The starting design was an antibody Fv that sat across a helical face of a barstar (barnase inhibitor) domain-containing protein from Actinomycetes.

Target sequence: MTQLEFWPDYGAGPLWTEDGKAADLAVLGLPDRLVERLAVWNGQYAEEKVPLPGSGDAEWLREGVALLRRTREALGSSFQIVVTEPWWDEDPI

Starting design: VH: QITLKESGPTLVKPTQTLTLTCTVSGFSVRDYGVNWIRQPPGKALEWLGVIFGRGQTNYNAAFMSRLTITKDNSKNQVVLTMNNMDPVDTATYYCAREVHLNSSIAILYWGQGTLVTVSS VL: DIQMTQSPSSLSASVGDRVTITCKASQDISSLLAWYQQKPGKAPKLLIYDASSRFTGVPDRFSGSGYGTDFTFTISSLQPEDIATYFCQQDYSDPYTFGQGTKLEIK

Predicted starting complex, target first:
Amino acid sequence: MTQLEFWPDYGAGPLWTEDGKAADLAVLGLPDRLVERLAVWNGQYAEEKVPLPGSGDAEWLREGVALLRRTREALGSSFQIVVTEPWWDEDPI
Amino acid sequence: QITLKESGPTLVKPTQTLTLTCTVSGFSVRDYGVNWIRQPPGKALEWLGVIFGRGQTNYNAAFMSRLTITKDNSKNQVVLTMNNMDPVDTATYYCAREVHLNSSIAILYWGQGTLVTVSS
Amino acid sequence: DIQMTQSPSSLSASVGDRVTITCKASQDISSLLAWYQQKPGKAPKLLIYDASSRFTGVPDRFSGSGYGTDFTFTISSLQPEDIATYFCQQDYSDPYTFGQGTKLEIK
Repeated sequence: MTQLEFWPDYGAGPLWTEDGKAADLAVLGLPDRLVERLAVWNGQYAEEKVPLPGSGDAEWLREGVALLRRTREALGSSFQIVVTEPWWDEDPI
Repeated sequence: QITLKESGPTLVKPTQTLTLTCTVSGFSVRDYGVNWIRQPPGKALEWLGVIFGRGQTNYNAAFMSRLTITKDNSKNQVVLTMNNMDPVDTATYYCAREVHLNSSIAILYWGQGTLVTVSS
Repeated sequence: DIQMTQSPSSLSASVGDRVTITCKASQDISSLLAWYQQKPGKAPKLLIYDASSRFTGVPDRFSGSGYGTDFTFTISSLQPEDIATYFCQQDYSDPYTFGQGTKLEIK
């Protein structure tokens, strides 16, 4: 099982390998439509999008949660996607 | 408010090329893909293809040899070009935008559609 | 391509009846199925996404269920304004494919 991190950022992301390098989305075997949406969505990242400080961008954050769910489903059990930022947590325990 | 509207000729002759324009407002075609979908009278919807925000296209293999989708970001327009029209291509043509809801990619925003009739 | 087989192709029911429509995918599509309502001369309207989630503003008499290949759409108590064609769509992979539709009439 391969571990990835979901972390939007300037210039690269939103998926990262364990060694801290941006994952190549095309090599992961994700559907083209999802790869495109992840790339465009990540390209919209800016510091005011996340709620630190402030409220962030609610629409962009909701889309991020949806994209994370879709990506987990498309990759299946061969990958584990971890999140560090609490606003990506779609499973409240 | 998000809207899409199809415009172009409603009658074409067999072998002619169809060109339809989708004009959108309420979002940028730089940020979202626009799909083309058609519905022959009394039949199921058929997905034709998509142009993504970054400009990549995916086409339905059944139409791929005669279908081109392009866009103009500055005009917020997407253009469908379909060569060698045949009477079986008579259909209502829609442009549409998807949304991401949970794990799903649903088609939420549809244009009103334009009926294109292909006949001699 | 993923084939979507919908049944029945037409259905006649009375106001207040429970209506059930099924959709079968030719391969496992997980929960990635939407249901649409289409009235004559109009574009489709999204009702259900992700197999069972109602879109905002859709009345709670509309529901969906299923996972994998077999999916069900239900109207719990048919209303006069529900006369339409209903169809499913898979969003698992391109090309998106659609069921042929179920034409619903009030008798």

Binder residues are marked HC (heavy chain) or LC (light chain), and unmarked residues belong to the target. Numbering is sequential along each chain, not by an antibody scheme. All structures and binding outcomes here came from computed models of the complex, and none was measured.

Target R33 was surrounded by salt bridges from HC E98 and LC D94, hydrogen bonds from HC N35 and LC Y96, and packing from HC F52 and HC I105. The first heavy-chain loop met R37, and the second covered E36, A39 and V40. In the third, HC H100 lay against R37 and L67, while HC N102 and HC S103 reached R69 and E73. The light chain also touched R70 and E73. This design was the first reference, the best so far against which a variant was compared.

## Variant 1: HC E98D

The swap HC E98D sharply reduced predicted binding. The glutamate had packed against R33 and formed a salt bridge with it, whereas the variant could not be placed reliably. Aspartate keeps the charge but is one methylene shorter, suggesting that reach mattered.

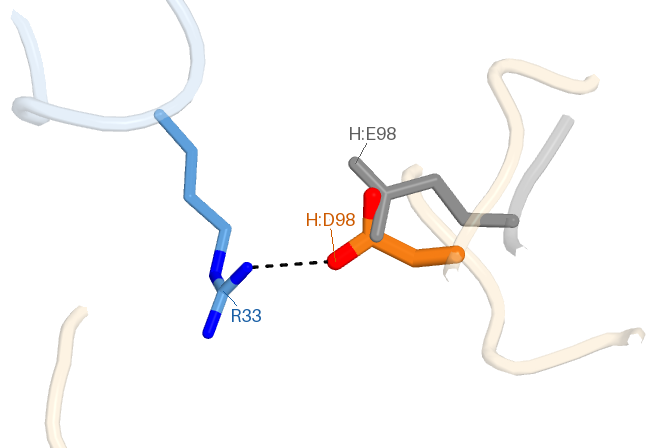
HC E98D beside target R33, with the old side chain in gray, the new one in orange and the target residue in blue. These views use one predicted model apiece and draw its polar contacts as dashes; the text follows the consensus of the predictions, so the two can differ.

## Variant 2: LC Y96W

With LC Y96W, predicted binding was essentially unchanged. Tryptophan still lay against R33 but lacked the tyrosine's hydrogen bond. Elsewhere, HC N58 gained a hydrogen bond to D32 and HC R54 lost contact with A39. These changes may have balanced out, and the reference kept its tyrosine.

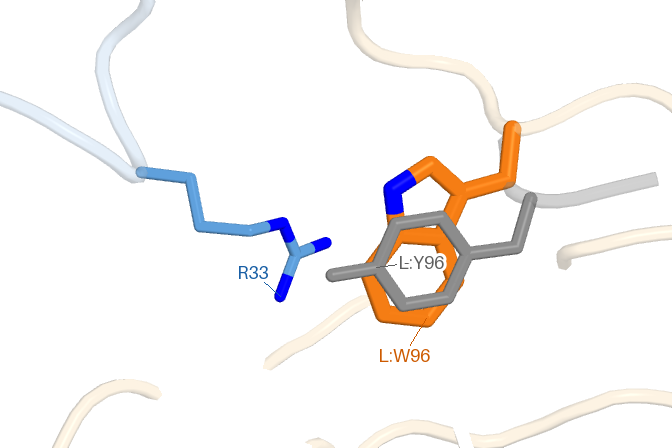
LC Y96W next to target R33.

## Variant 3: LC L32W

LC L32W reduced predicted binding. Leucine had rested against E73, and no dependable pose emerged with tryptophan. The large indole may have been hard to accommodate there.

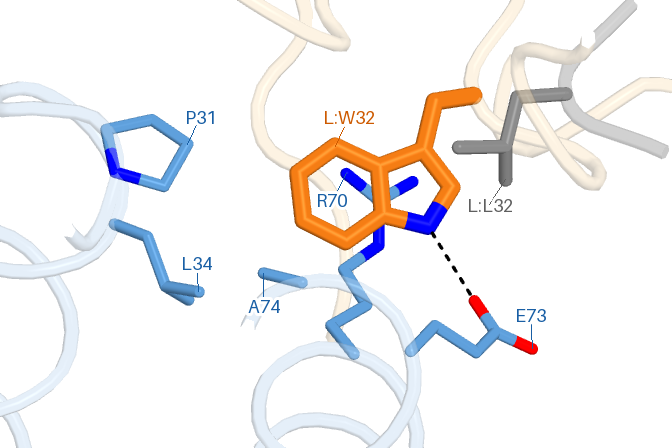
LC L32W among target residues including L34, R70 and E73.

## Variant 4: LC L32E

Predicted binding was greatly reduced by LC L32E. The variant's placement was uncertain, but putting a carboxylate where leucine had touched E73 could have caused repulsion between like charges.

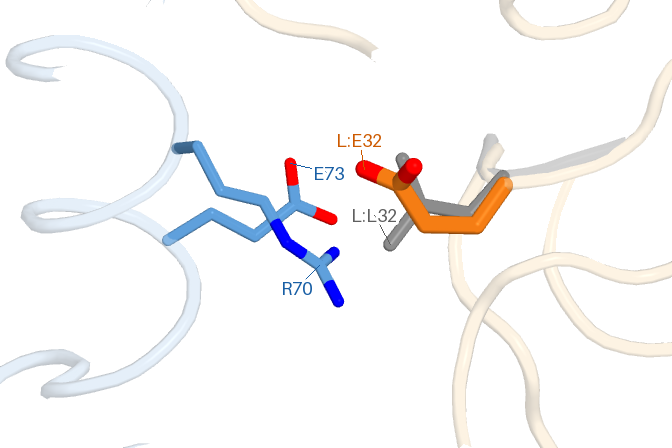
LC L32E laid onto the reference pose, with target R70 and E73.

## Variant 5: HC N102W

HC N102W strongly reduced predicted binding. Asparagine had both packed against R69 and hydrogen-bonded to it, and the variant yielded no convincing complex. A bulky ring was probably a poor substitute for that small polar amide.

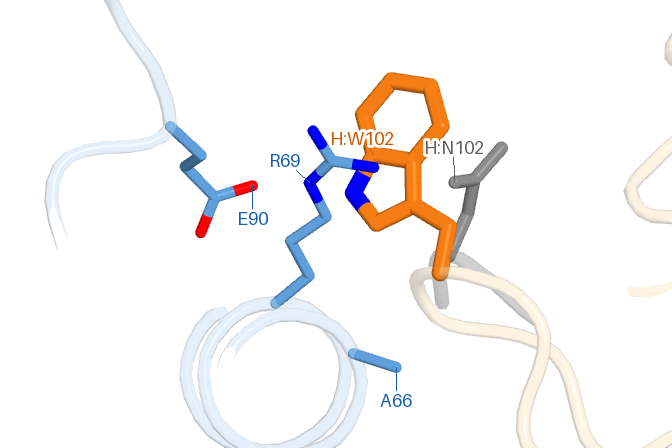
HC N102W overlaid on the reference pose, near target A66, R69 and E90.

## Variant 6: HC H100Y

HC H100Y greatly improved predicted binding. Tyrosine retained the histidine's contacts with R37 and L67 and added L34 and R70, so its larger ring seemed to fill the space between the helices more fully.

Around it, LC D91 gained a salt bridge to R70, HC I105 shifted its packing from R33 to R70, and HC N58 hydrogen-bonded to D32. The LC Y92 backbone bond to R70 and the HC R54 contact with A39 were lost. This variant became the reference.

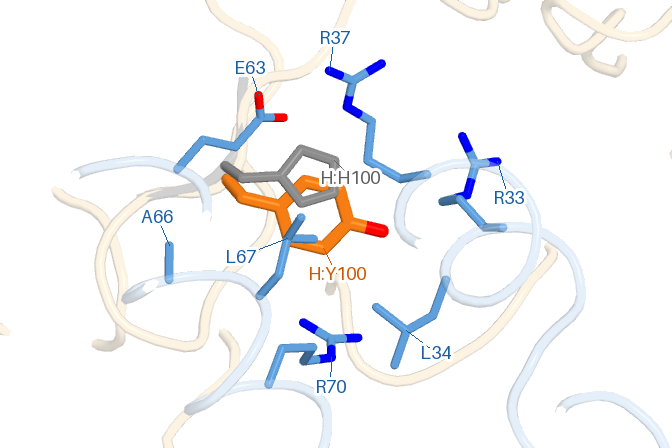
HC H100Y amid target residues including L34, R37, L67 and R70.

## Variant 7: HC D31H

After the swap HC D31H, predicted binding was reduced. Both residues made the same backbone hydrogen bond to R37, so the contacts did not explain the decline.

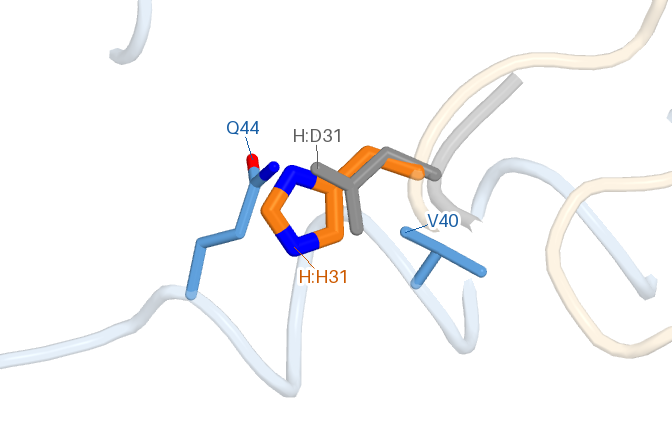
HC D31H with target V40 and Q44.

## Variant 8: HC G53P

HC G53P left predicted binding about the same. Glycine's backbone hydrogen bond to E36 disappeared, and proline took over the packing against V40 from HC R54. The exchange appeared neutral and was not carried forward.

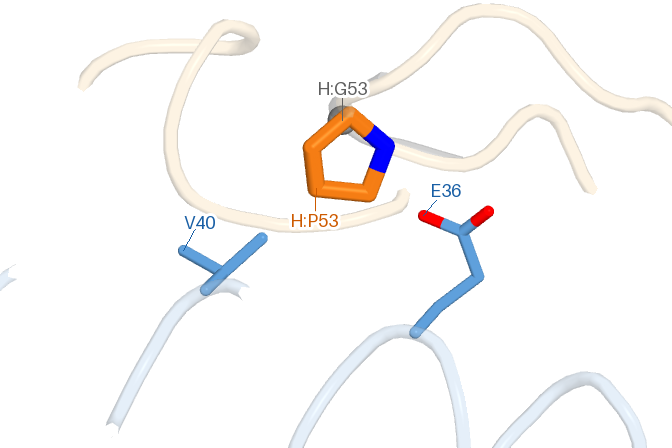
HC G53P alongside target E36 and V40.

## Variant 9: LC D91K

LC D91K brought a large reduction in predicted binding. Aspartate had held R70 through a salt bridge and a backbone hydrogen bond. Lysine gave no trustworthy pose, plausibly because it set a positive charge against the arginine.

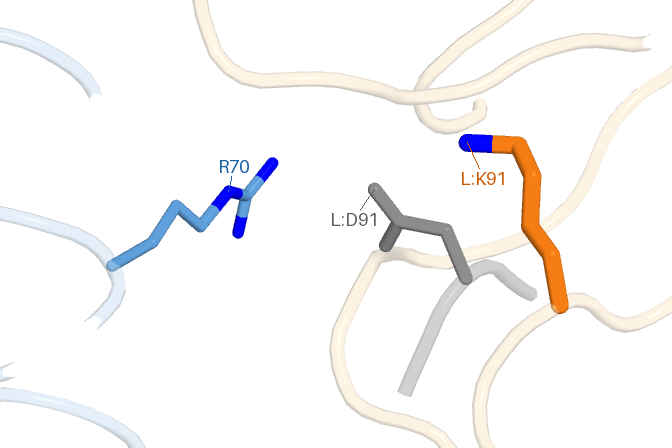
LC D91K near target R70.

## Variant 10: LC Y96W

Made on the reference carrying HC H100Y, LC Y96W improved predicted binding. As in variant 2, tryptophan kept the packing against R33 and gave up the hydrogen bond. A broad indole can suit an arginine's flat, charged end, but these contacts did not explain why the two outcomes differed. The swap's value apparently depended on HC Y100, and the new reference carried both changes.

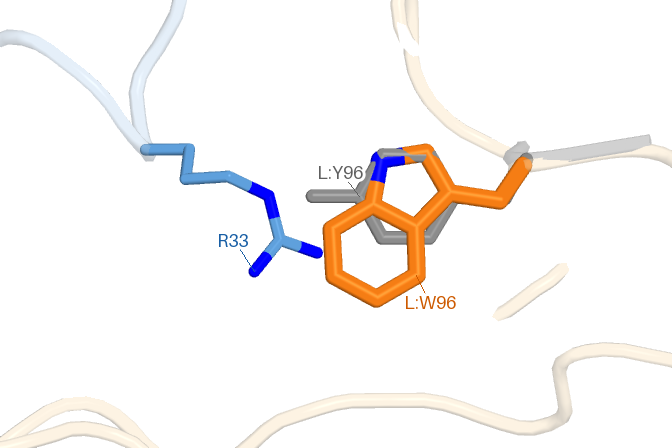
LC Y96W and target R33 in close-up.

## Variant 11: LC L32F

Predicted binding was roughly unchanged by LC L32F. Phenylalanine touched R70 as well as E73, but LC S30 lost its hydrogen bond to E73, perhaps offsetting the gain. Leucine stayed in the reference.

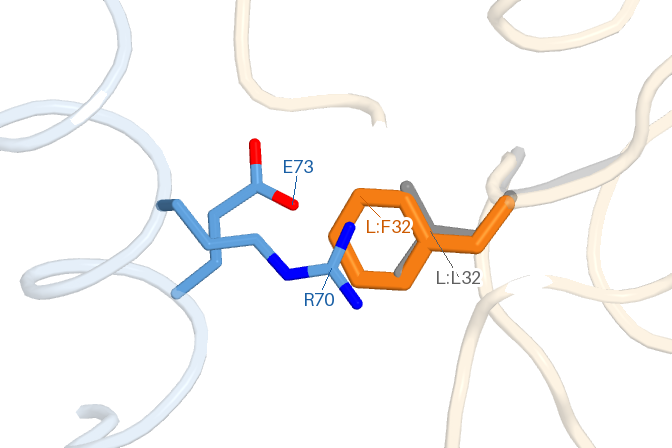
LC L32F beside target R70 and E73.

## Variant 12: HC Q56K

With HC Q56K, predicted binding improved. In the reference, glutamine had hydrogen-bonded to D32. Lysine formed a salt bridge with that residue and lay along both D32 and E36, a likely match for this acidic patch.

HC R54 gained packing against A39, as did HC N58 against D32. Meanwhile, E36 lost its hydrogen bonds to the HC G53 and HC R54 backbones, along with its packing against HC R54. The swap was carried into the reference.

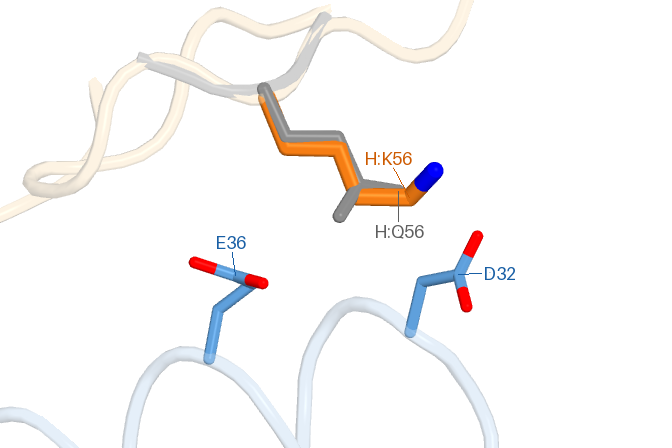
HC Q56K with target D32 and E36.

## Variant 13: HC Y100L

HC Y100L reduced predicted binding by a wide margin. Leucine touched only A66 and L67, giving up the tyrosine's contacts with L34, R37 and R70. HC D31 and HC Y32 also let go of R37. New packing elsewhere, including HC I105 against R33 and LC L32 against R70, did not compensate. Hydrophobicity alone seemed insufficient without the ring's length and shape.

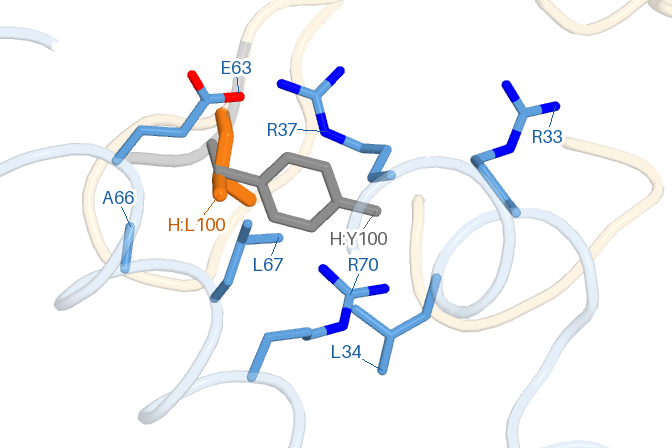
HC Y100L among target residues including L34, R37, A66, L67 and R70.

## Variant 14: HC N102D

Predicted binding was sharply reduced with HC N102D. The hydrogen bond to R69 became a salt bridge, and both LC S30 and LC L32 picked up contacts with E73 that the current reference lacked. Those gains did not account for the result. One possibility is that partly burying a charge cost more than the salt bridge returned.

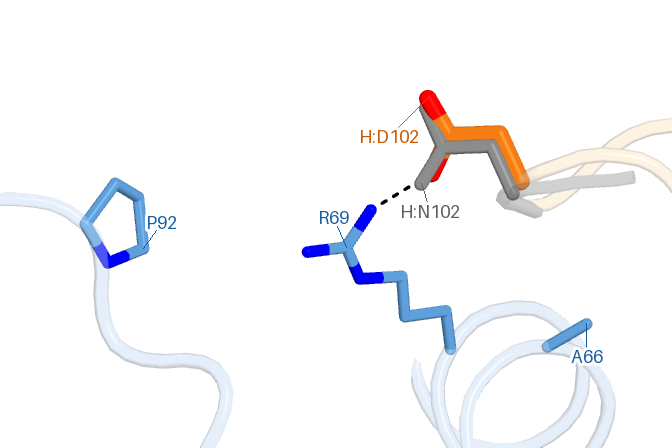
HC N102D near target A66, R69 and P92.

## Variant 15: HC D31N

HC D31N made no appreciable difference to predicted binding. The backbone hydrogen bond to R37 persisted. Taken with variant 7, this suggested that side-chain size or shape mattered more here than negative charge. The reference retained aspartate.

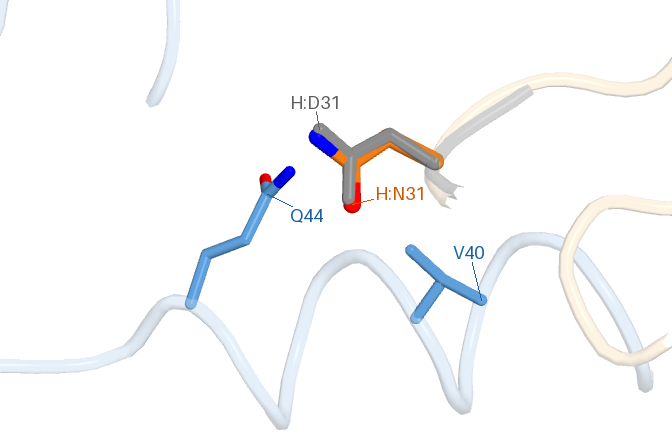
HC D31N alongside target V40 and Q44.

## Variant 16: HC F52P

The swap HC F52P greatly reduced predicted binding. Phenylalanine had covered D32, R33 and E36, while the proline variant could not be positioned with confidence. Proline removed that aromatic surface and may also have distorted the backbone.

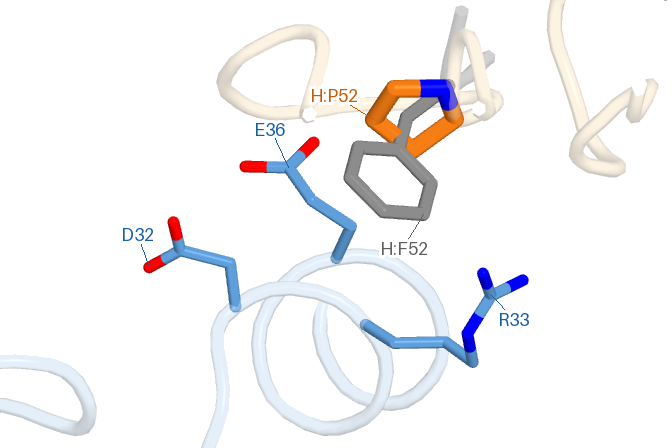
HC F52P laid onto the reference pose, with target D32, R33 and E36.

## Variant 17: HC E98Y

With HC E98Y, predicted binding was heavily reduced. No reliable complex emerged once a bulky neutral ring replaced the salt-bridge partner of R33. Together with variant 1, this pointed to a need for both glutamate's charge and its length.

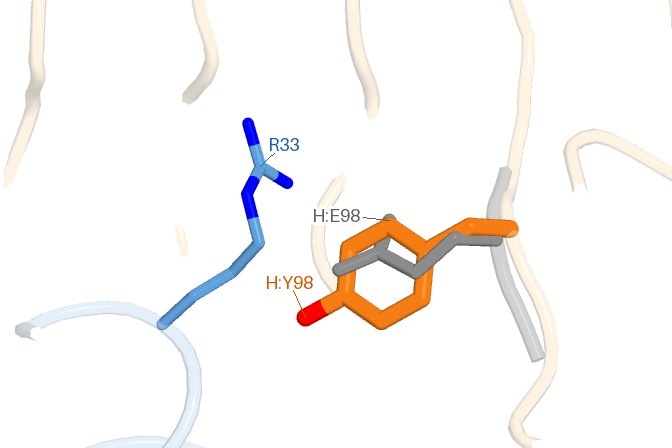
HC E98Y next to target R33.

## The final design and the target's preferences

The best design was variant 12, which combined HC H100Y, LC Y96W and HC Q56K. Its interface was modelled with confidence, and its predicted binding was greatly improved over the start.

Final design: VH: QITLKESGPTLVKPTQTLTLTCTVSGFSVRDYGVNWIRQPPGKALEWLGVIFGRGKTNYNAAFMSRLTITKDNSKNQVVLTMNNMDPVDTATYYCAREVYLNSSIAILYWGQGTLVTVSS VL: DIQMTQSPSSLSASVGDRVTITCKASQDISSLLAWYQQKPGKAPKLLIYDASSRFTGVPDRFSGSGYGTDFTFTISSLQPEDIATYFCQQDYSDPWTFGQGTKLEIK

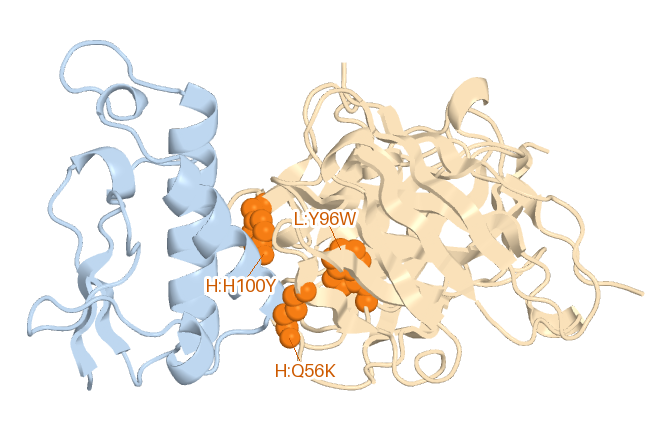
The whole final complex, with the target in pale blue, the binder in pale orange and the side chains that differ from the start as orange spheres.

The predictions favored a binder that enclosed R33 with acids and aromatic rings: glutamate at HC 98, phenylalanine at HC 52 and, once HC Y100 was present, tryptophan at LC 96. HC N35 and LC D94 also held R33 but were never varied. Tyrosine was preferred at HC 100, where it spanned L34, R37, L67 and R70. Complementary charges suited two further sites, with lysine at HC 56 facing D32 and aspartate at LC 91 facing R70. At HC 102, however, neutral asparagine was the favored partner for R69.

The models tolerated asparagine at HC 31, proline at HC 53 and phenylalanine at LC 32 without clear gain. They argued against shortening or removing the acid at HC 98, reversing the charge at LC 91, or losing the rings at HC 52 and HC 100. They also disfavored histidine at HC 31, and either tryptophan or an acid at LC 32 and HC 102.